# Substitutions in a minibinder against a helix-turn-helix protein from Micrococcales

Target: MNEDFSMLEARAAALVASHEQLMRDLIEMRHLHDLTQEVIADRMGVSQPTVAAFERYDSNPTLSTIRRYALAVHARIENKVEDACLNPDHQFDEIVKRSYATSSSVPVFMPRRTEARFEYWSSPKVMIRANG

Starting binder: SEAIRALRIIKEMILYYRDLVKEAVRRYLSGEGGSGSSENLVRGVEAARRYAADPEAFEALSDSMQEAVRLLMEVIAEAQQ

The two are predicted to dock like this:
């Protein structure tokens, strides 16, 4: 029972993290183009408060709304779906994610080191190639 | 926030694995899973209780998060009985 909870929690956490990253990336695209929420609202045919609600930390917009916002900020979105039951690398990814999940107020058992954090933050993206 | 992230995670689990979440909540509330309980479970339960007790904070949540609070409070009630 506890092992089933931990496995399903890890999968749910990954899905939530994926949603949050998508939202952050969309908002960053707006900033990259120096667009205001008012400009985005005009492009989407909605009010500025509607765009502000989309950008809230507790937002859960429909996929249709996400696509409309993406068009307004000139974003391309690509989706990848994998079988969580048949991918051993997915299990590894969850272990790595837990090892680096210190964005909350208290690190679990991985104290943040300035040099290590900087290197590790580069390293997950550079596991294909060492930074350098 | 940490509380919103926890509520999102637990909501996803409730939607598909309600009995599993209920048992985890029961263990947490009974003290069996105190220090061993998942951080997200603990944060989610405590956040749901806090929002359920504070109408202004609850009404400020998105519809999705209001549903998360309602679902988890239902599971808490079921786990206690």
């Amino acid at each position: 029972m506890n092992e089933d909870f931990s496995m399903l929690e890890a999968r749910a956490a990954a899905l939530v993290a994926s949603h949050e990253q998508l939202m952050r990336d969309l908002i960053e695209m707006r900033h990259l183009h120096d667009l205001t929420q008012e400009v985005i609202a005009d492009r989407m045919g909605v009010s500025q408060p509607t765009v502000a609600a989309f950008e809230r930390y507790d937002s859960n917009p429909t996929l249709s709304t996400i696509r409309r916002y993406a068009l307004a900020v000139h974003a391309r979105i690509e989706n990848k779906v994998e079988d969580a039951c048949l991918n051993p690398d997915h299990q590894f990814d969850e272990i790595v994610k837990r090892s680096y999940a210190t964005s909350s107020s208290v690190p679990v058992f991985m104290p943040r080191r300035t040099e290590a954090r900087f290197e590790y933050w580069s390293s997950p993206k550079v596991m294909i190639r060492a930074n350098g | 926030s940490e509380a919103i992230r926890a509520l999102r995670i637990i909501k996803e689990m409730i939607l598909y694995y309600r009995d599993l979440v209920k048992e985890a909540v029961r263990r947490y509330l009974s003290g069996e899973g105190g220090s061993g309980s998942s951080e997200n479970l603990v944060r989610g339960v405590e956040a749901a209780r806090r929002y359920a007790a504070d109408p202004e904070a609850f009404e400020a949540l998105s519809d999705s998060m209001q549903e998360a609070v309602r679902l988890l409070m239902e599971v808490i009630a079921e786990a206690q009985q």

All structures and binding effects described here come from computation rather than measurement.

## Trial 1: R8L, V21T and E39Q

The binder bearing R8L, V21T and E39Q is predicted to hold the target better than the starting design. In the binder's first helix, R8 packs against target V16 and D58, forms a salt bridge with E20 and hydrogen-bonds to the backbone of Y57 and S59. Leucine gives this up and only grazes E20. Binder T21 sits closer against target F5 than valine did, while position 39 makes no lasting contact. These contacts do not readily explain the gain, but all three substitutions are carried forward.

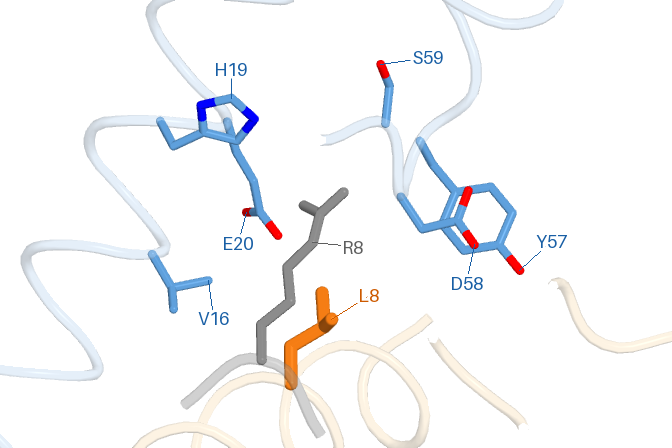
R8L beside target V16, H19, E20 and Y57 to S59, with the old side chain gray, the new one orange and target residues blue. The close-ups each come from a single predicted structure, whose polar contacts are dashed; the discussion ignores those that don't recur across predictions.

## Trial 2: I10M, R27L and S38T

Introduced into the binder, I10M, R27L and S38T leave the predicted affinity about the same. Binder M10 packs against target F5, which isoleucine only brushed. In a binder loop, T38 lies against target F5, S6 and E9 and hydrogen-bonds to E9, where serine made only glancing contact. Position 27 stays at the fringe. The added contacts bring no evident benefit, and the substitutions are not kept.

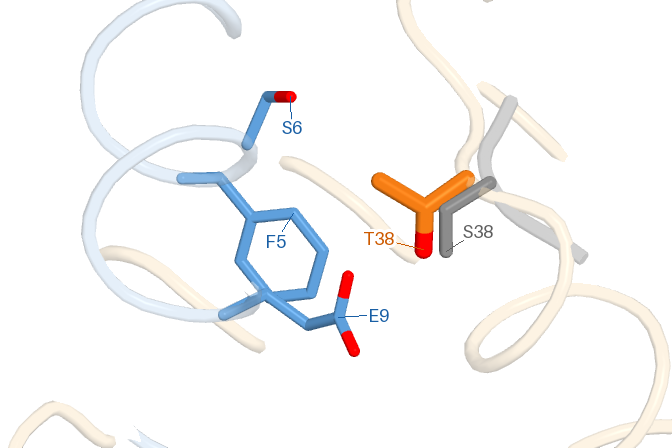
S38T with target F5, S6 and E9.

## Trial 3: I4Y, M13Y and A24L

The binder receives I4Y, M13Y and A24L. The computed outcome is a steep decline in binding, with no reliable placement on the target. Before the change, binder I4 rests on target Y57, M13 on F5, L8 and E9, and A24 on F5. Each replacement is larger, so crowding is plausible, especially where a rigid ring replaces flexible methionine. The set is discarded.

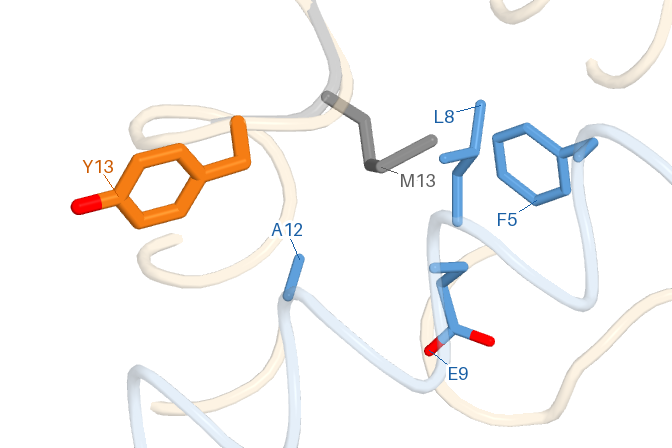
M13Y near target F5, L8, E9 and A12, with the variant laid onto the earlier design's pose.

## Trial 4: A24R and L41N

Following A24R and L41N, the target is expected to be bound far more weakly than by the best design so far, and no dependable complex emerges. Binder A24 and L41, in the second and third helices, both pack against target F5. A charged and a polar replacement may together spoil the nonpolar cover of that ring. Neither is retained.

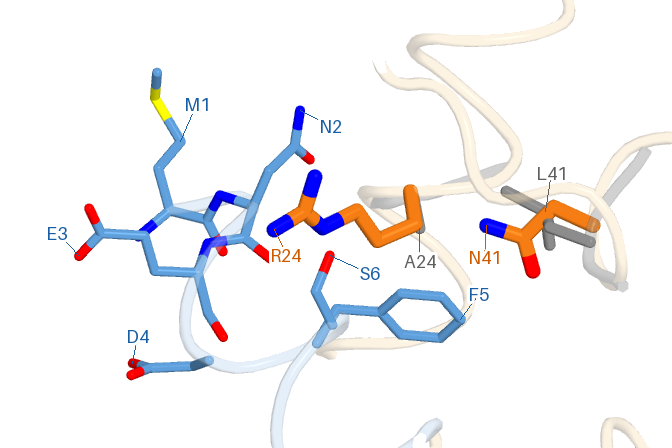
A24R and L41N beside target M1 to S6, with the variant superposed on the earlier pose.

## Trial 5: I4T, I9W and Y17P

With I4T, I9W and Y17P, predicted binding worsens sharply and the binder's position becomes uncertain. Threonine offers target Y57 less nonpolar surface than binder I4 did. Tryptophan may be too large for the place of I9 against target E9, A13 and V16. Proline removes the ring that lay on target L8 and constrains the backbone. Any of these could be responsible, and all are dropped.

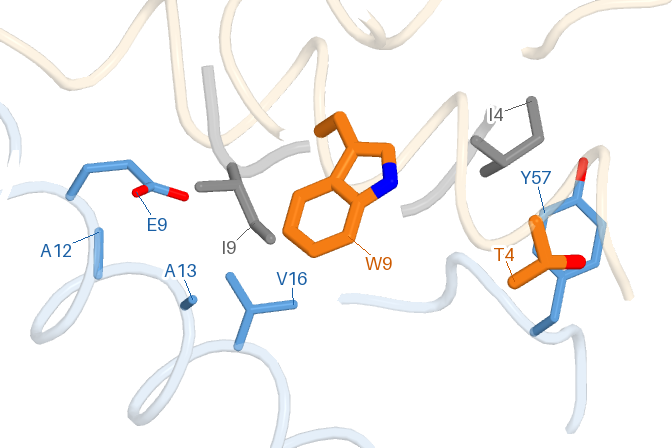
I9W and I4T with target E9, A12, A13, V16 and Y57, the variant overlaid on the earlier pose.

## Trial 6: I9F, G36S and N40M

The binder bearing I9F, G36S and N40M is predicted to adhere far less well than the best design so far, with no convincing binding arrangement. An aromatic ring again replaces binder I9, which fits against the target helix. Methionine cannot reproduce the hydrogen bond from binder N40 to target E9, while G36 only skimmed target N2. Crowding and a lost polar partner are both possible causes. The set is rejected.

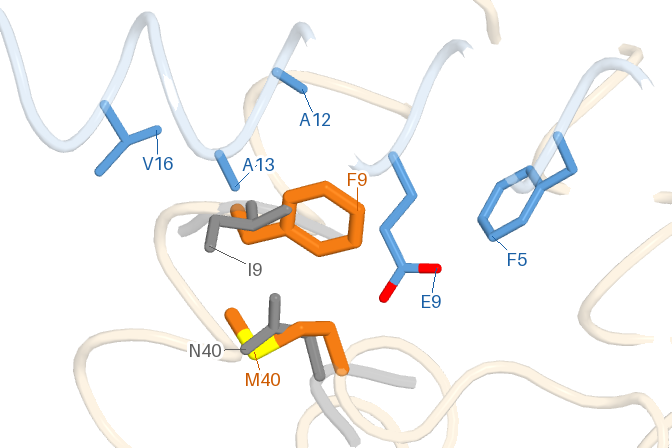
I9F and N40M with target F5, E9, A12, A13 and V16.

## Trial 7: R5G, I10N and M13A

Together, R5G, I10N and M13A severely compromise the modelled affinity and leave no trustworthy pose. Glycine removes the salt bridge between binder R5 and target E20 and tends to destabilize helices. Alanine probably cannot fill the space of M13 against target F5, L8 and E9. Binder I10 had little contact with the target to lose. None of the substitutions is kept.

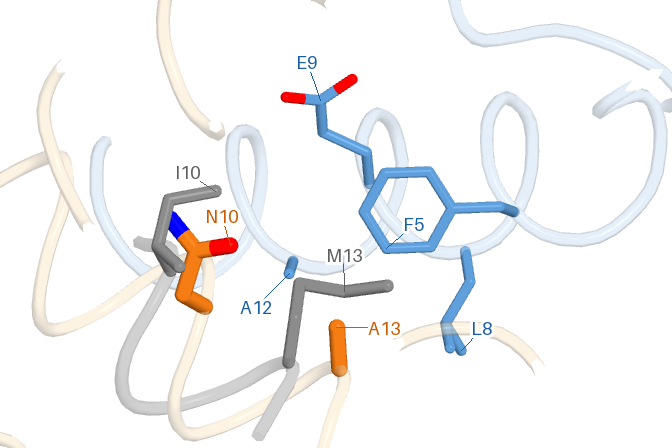
M13A and I10N with target F5, L8, E9 and A12.

## Trial 8: L20Y and S62R

Two changes are made, L20Y and S62R. The predicted result is a large decline, and the binder cannot be placed with confidence. Binder L20 packs against target D4 and F5, and S62, in a loop, hydrogen-bonds to target D58. Arginine might seem a good partner for aspartate, but its length may not suit a place where serine fits. Tyrosine also adds bulk. Both are set aside.

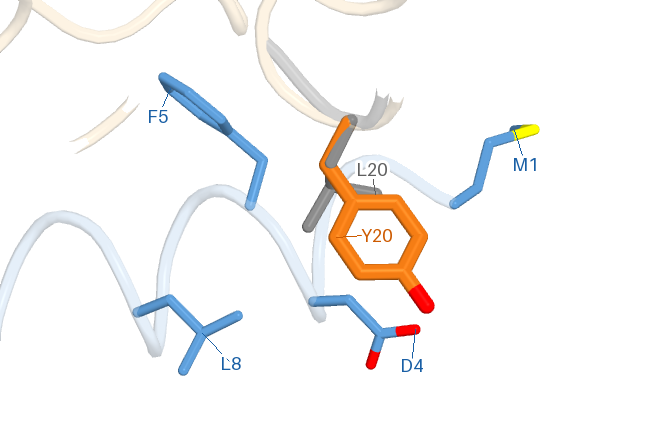
L20Y near target M1, D4, F5 and L8, with the variant laid onto the earlier pose.

## Trial 9: A24P and S64D

After A24P and S64D, the target is expected to be bound much more tightly. Proline keeps alanine's contact with target F5. In the binder's fifth helix, D64 hydrogen-bonds to target N60, where serine had no steady partner in the preceding design. A carboxylate is a good acceptor for the asparagine amide, which may explain part of the gain. Packing also shifts: binder Y16 and L20 meet target L8, while Y17 loosens from L8 and T21 from F5. Both substitutions are carried forward.

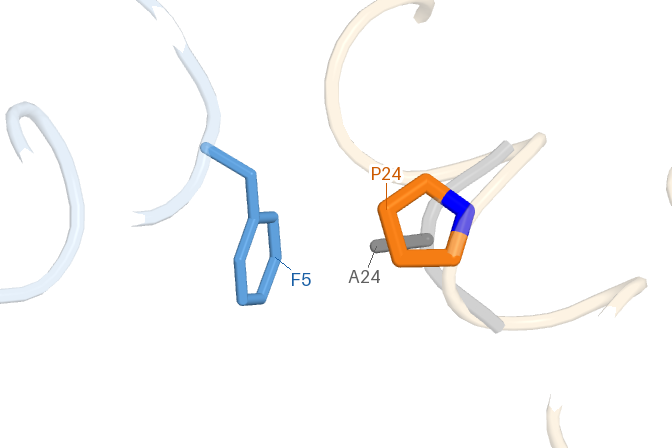
A24P beside target F5.

## Trial 10: L8R, E12L and T21V

With L8R, E12L and T21V, predicted binding improves. Where leucine packed only against target V16, the restored binder R8 also reaches D58, pairs with E20 and hydrogen-bonds to the backbone of Y57 and S59. Binder L12 packs on target A12 and L15, a nonpolar surface that should suit it better than glutamate, which made only slight contact. Position 21 still just brushes target F5.

Binder I4, A60 and S62 also gain contacts with the target loop at R56 and D58. All three substitutions are kept. Two reverse changes from trial 1, a reminder that a group's success does not establish the value of each member.

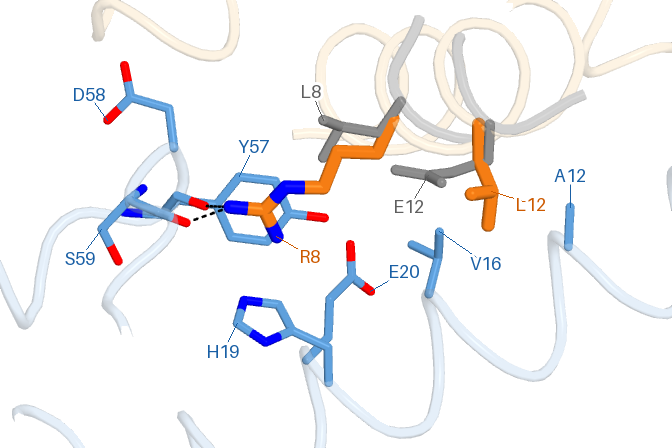
L8R and E12L with target A12, V16, H19, E20 and Y57 to S59.

## Trial 11: I10L and Q39E

The binder bearing I10L and Q39E is predicted to grip the target about as well as the best design so far. Neither position makes a lasting target contact before or after, consistent with the small effect. The pair is not adopted.

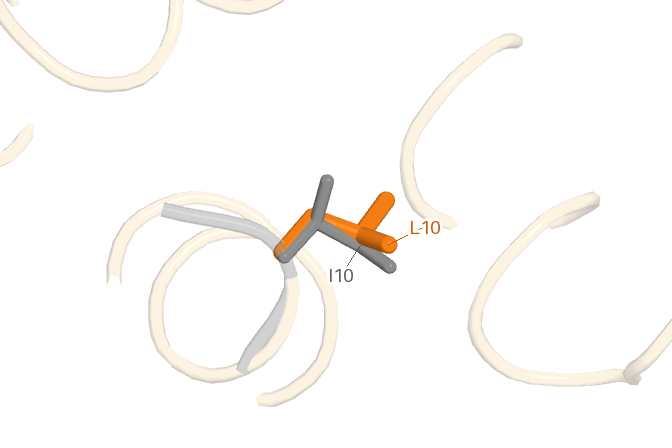
I10L, with no target residue near enough to be drawn.

## Trial 12: Y17R, P24E and Q39E

Introduced into the binder, Y17R, P24E and Q39E give an improved computed affinity. Binder R17 packs against target L8, which tyrosine by now only grazed, and E24 keeps the contact with target F5. Both charged side chains have nonpolar stems that can lie against hydrophobic neighbors. Binder L20 loses its packing on F5 and L8. Since E39 makes no steady contact and had little effect in trial 11, the gain probably comes from position 17, 24 or both. All three are carried forward.

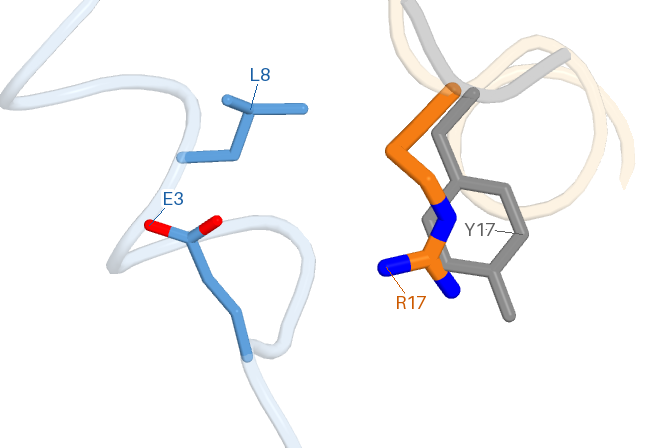
Y17R with target E3 and L8.

## Trial 13: L12F, R17K and E24S

The next changes are L12F, R17K and E24S, and the modelled outcome is a decline. Binder F12 packs on target V16 instead of A12 and L15. K17 and S24 keep the contacts with target L8 and F5, and binder L20 regains both. The loss of leucine's fit at position 12 is a possible, though unisolated, cause. The set is not kept.

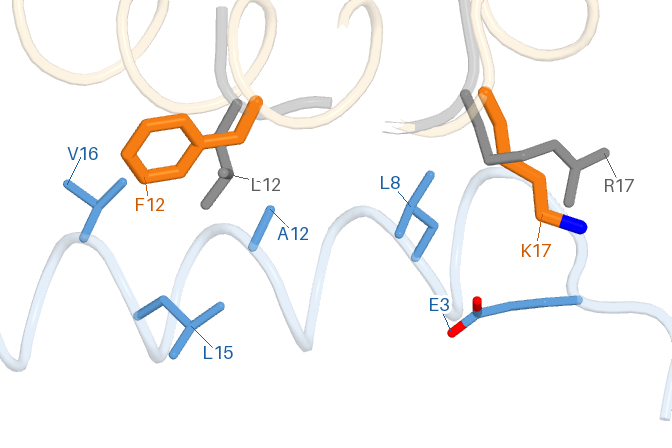
L12F and R17K with target E3, L8, A12, L15 and V16.

## Trial 14: I9L, L12V and M13K

Following I9L, L12V and M13K, the target is expected to be held far more weakly. Binder L9 adds target A12 to its contacts with A13 and V16, but the shorter V12 loses L15 and only brushes A12 and V16. Binder K13 keeps methionine's neighbors and forms a salt bridge with target E9, which may not repay the cost of burying a charge beside F5 and L8. Binder R5, R17 and L41 also lose packing. All three substitutions are discarded.

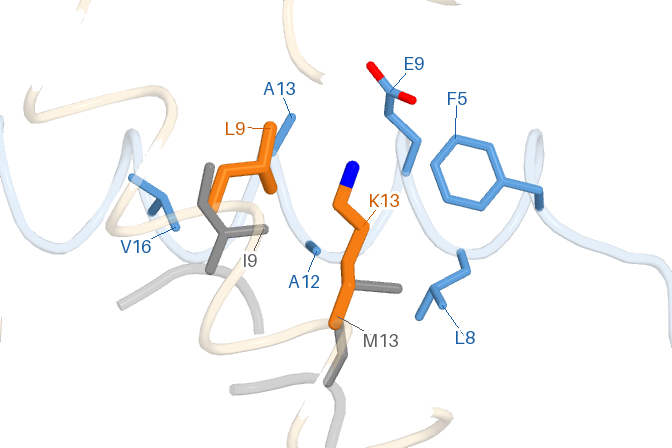
M13K and I9L with target F5, L8, E9, A12, A13 and V16.

## Trial 15: R5M, I10V and M13F

With R5M, I10V and M13F, predicted binding falls steeply. Binder M5 packs against target A17 and E20 but cannot form arginine's salt bridge. Escaping the like charge of target R24 evidently does not rescue the variant. Binder F13 keeps target F5, L8 and E9 but loses A12, V10 makes no steady contact, and R17 loses its packing on target L8. The missing ion pair and altered fit may both matter. The set is dropped.

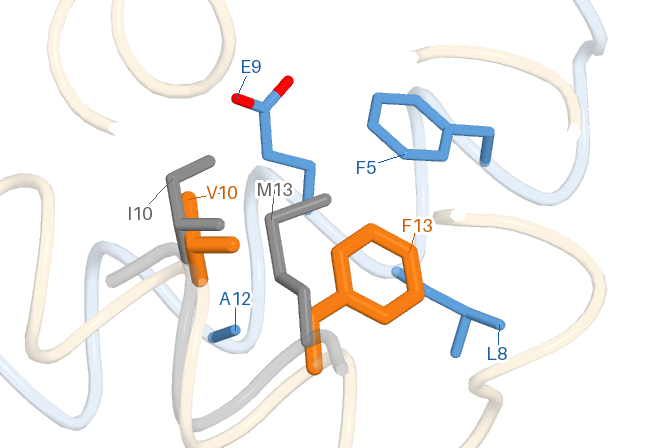
M13F and I10V with target F5, L8, E9 and A12.

## Trial 16: E24V, L61Q and M65I

The binder bearing E24V, L61Q and M65I is predicted to bind far worse than the best design so far. Its pose shifts, and binder V24 meets target P88 and F92 instead of F5. Positions 61 and 65 lose their light contacts around target D58, while binder I4, R5 and R8 lose interactions with D58, E20 and Y57, respectively. The contacts do not reveal what triggers the shift. None of the changes is retained.

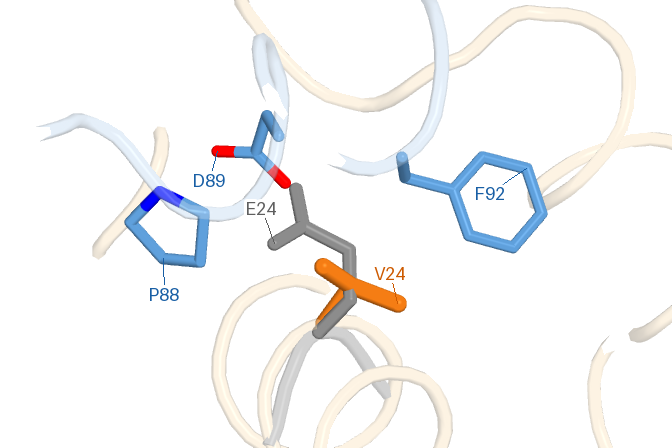
E24V with target P88, D89 and F92, the old binder laid onto the new pose.

## Trial 17: R8Y, L20Y and E24W

Together, R8Y, L20Y and E24W greatly compromise the predicted affinity. Binder Y8 keeps target V16 but trades H19 for D58 and N60, and its hydrogen bonds move from the backbone of Y57 and S59 to that of D58, S59 and N60. Binder Y20 leaves target D4 for F5, where W24 also packs, and S62 loses its packing on D58. Contacts remain plentiful and do not clearly explain the decline, although the added rings may strain the fit. The set is rejected.

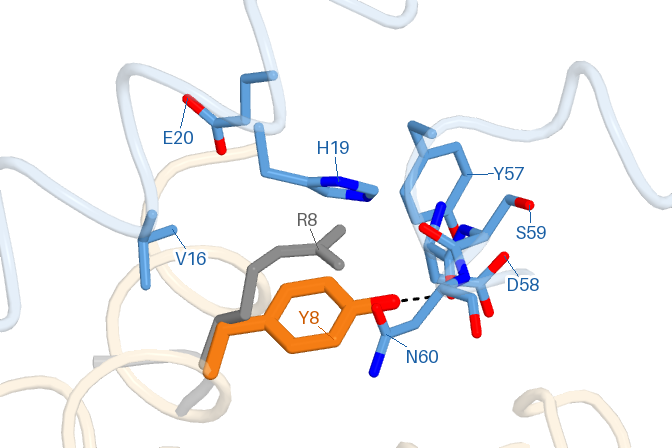
R8Y with target V16, H19, E20 and Y57 to N60.

## What the target wants from a binder

The best design overall comes from trial 12. It differs from the start by E12L, Y17R, A24E and S64D, and is predicted to bind far better, with a confidently modelled interface.

Final binder: SEAIRALRIIKLMILYRRDLVKEEVRRYLSGEGGSGSSENLVRGVEAARRYAADPEAFEALSDDMQEAVRLLMEVIAEAQQ

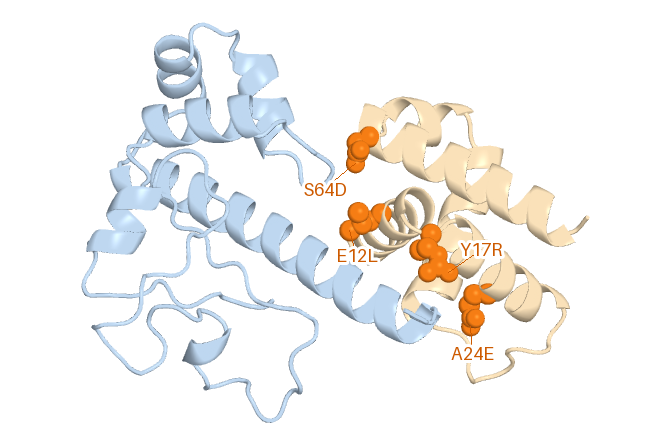
The final complex, with the target pale blue, the binder pale orange and side chains that differ from the start as orange spheres.

The predictions favor nonpolar, nonaromatic side chains along the target helix from F5 to V16: binder I9 against A13 and V16, L12 against A12 and L15, M13 against F5, L8, E9 and A12, and L41 against F5. At the edge, binder Y16 and R17 cover target L8, L20 rests on D4, and either proline or glutamate at position 24 can meet F5.

Around this patch they favor well-placed polar partners. Binder R5 pairs with target E20, and S38 and N40 hydrogen-bond to target E9. The target loop from R56 to N60 takes hydrogen bonds from binder R8, A60, S62 and D64, with I4 packed against Y57 and D58. Binder positions 10 and 39 appear tolerant of conservative changes.

The predictions disfavor variants that put aromatic rings at binder positions 9, 12, 13 or 20, shrink or charge M13, or remove R5. Because substitutions were made in groups, these preferences remain inferences, but they suggest that fit matters more to this target than additional contacts.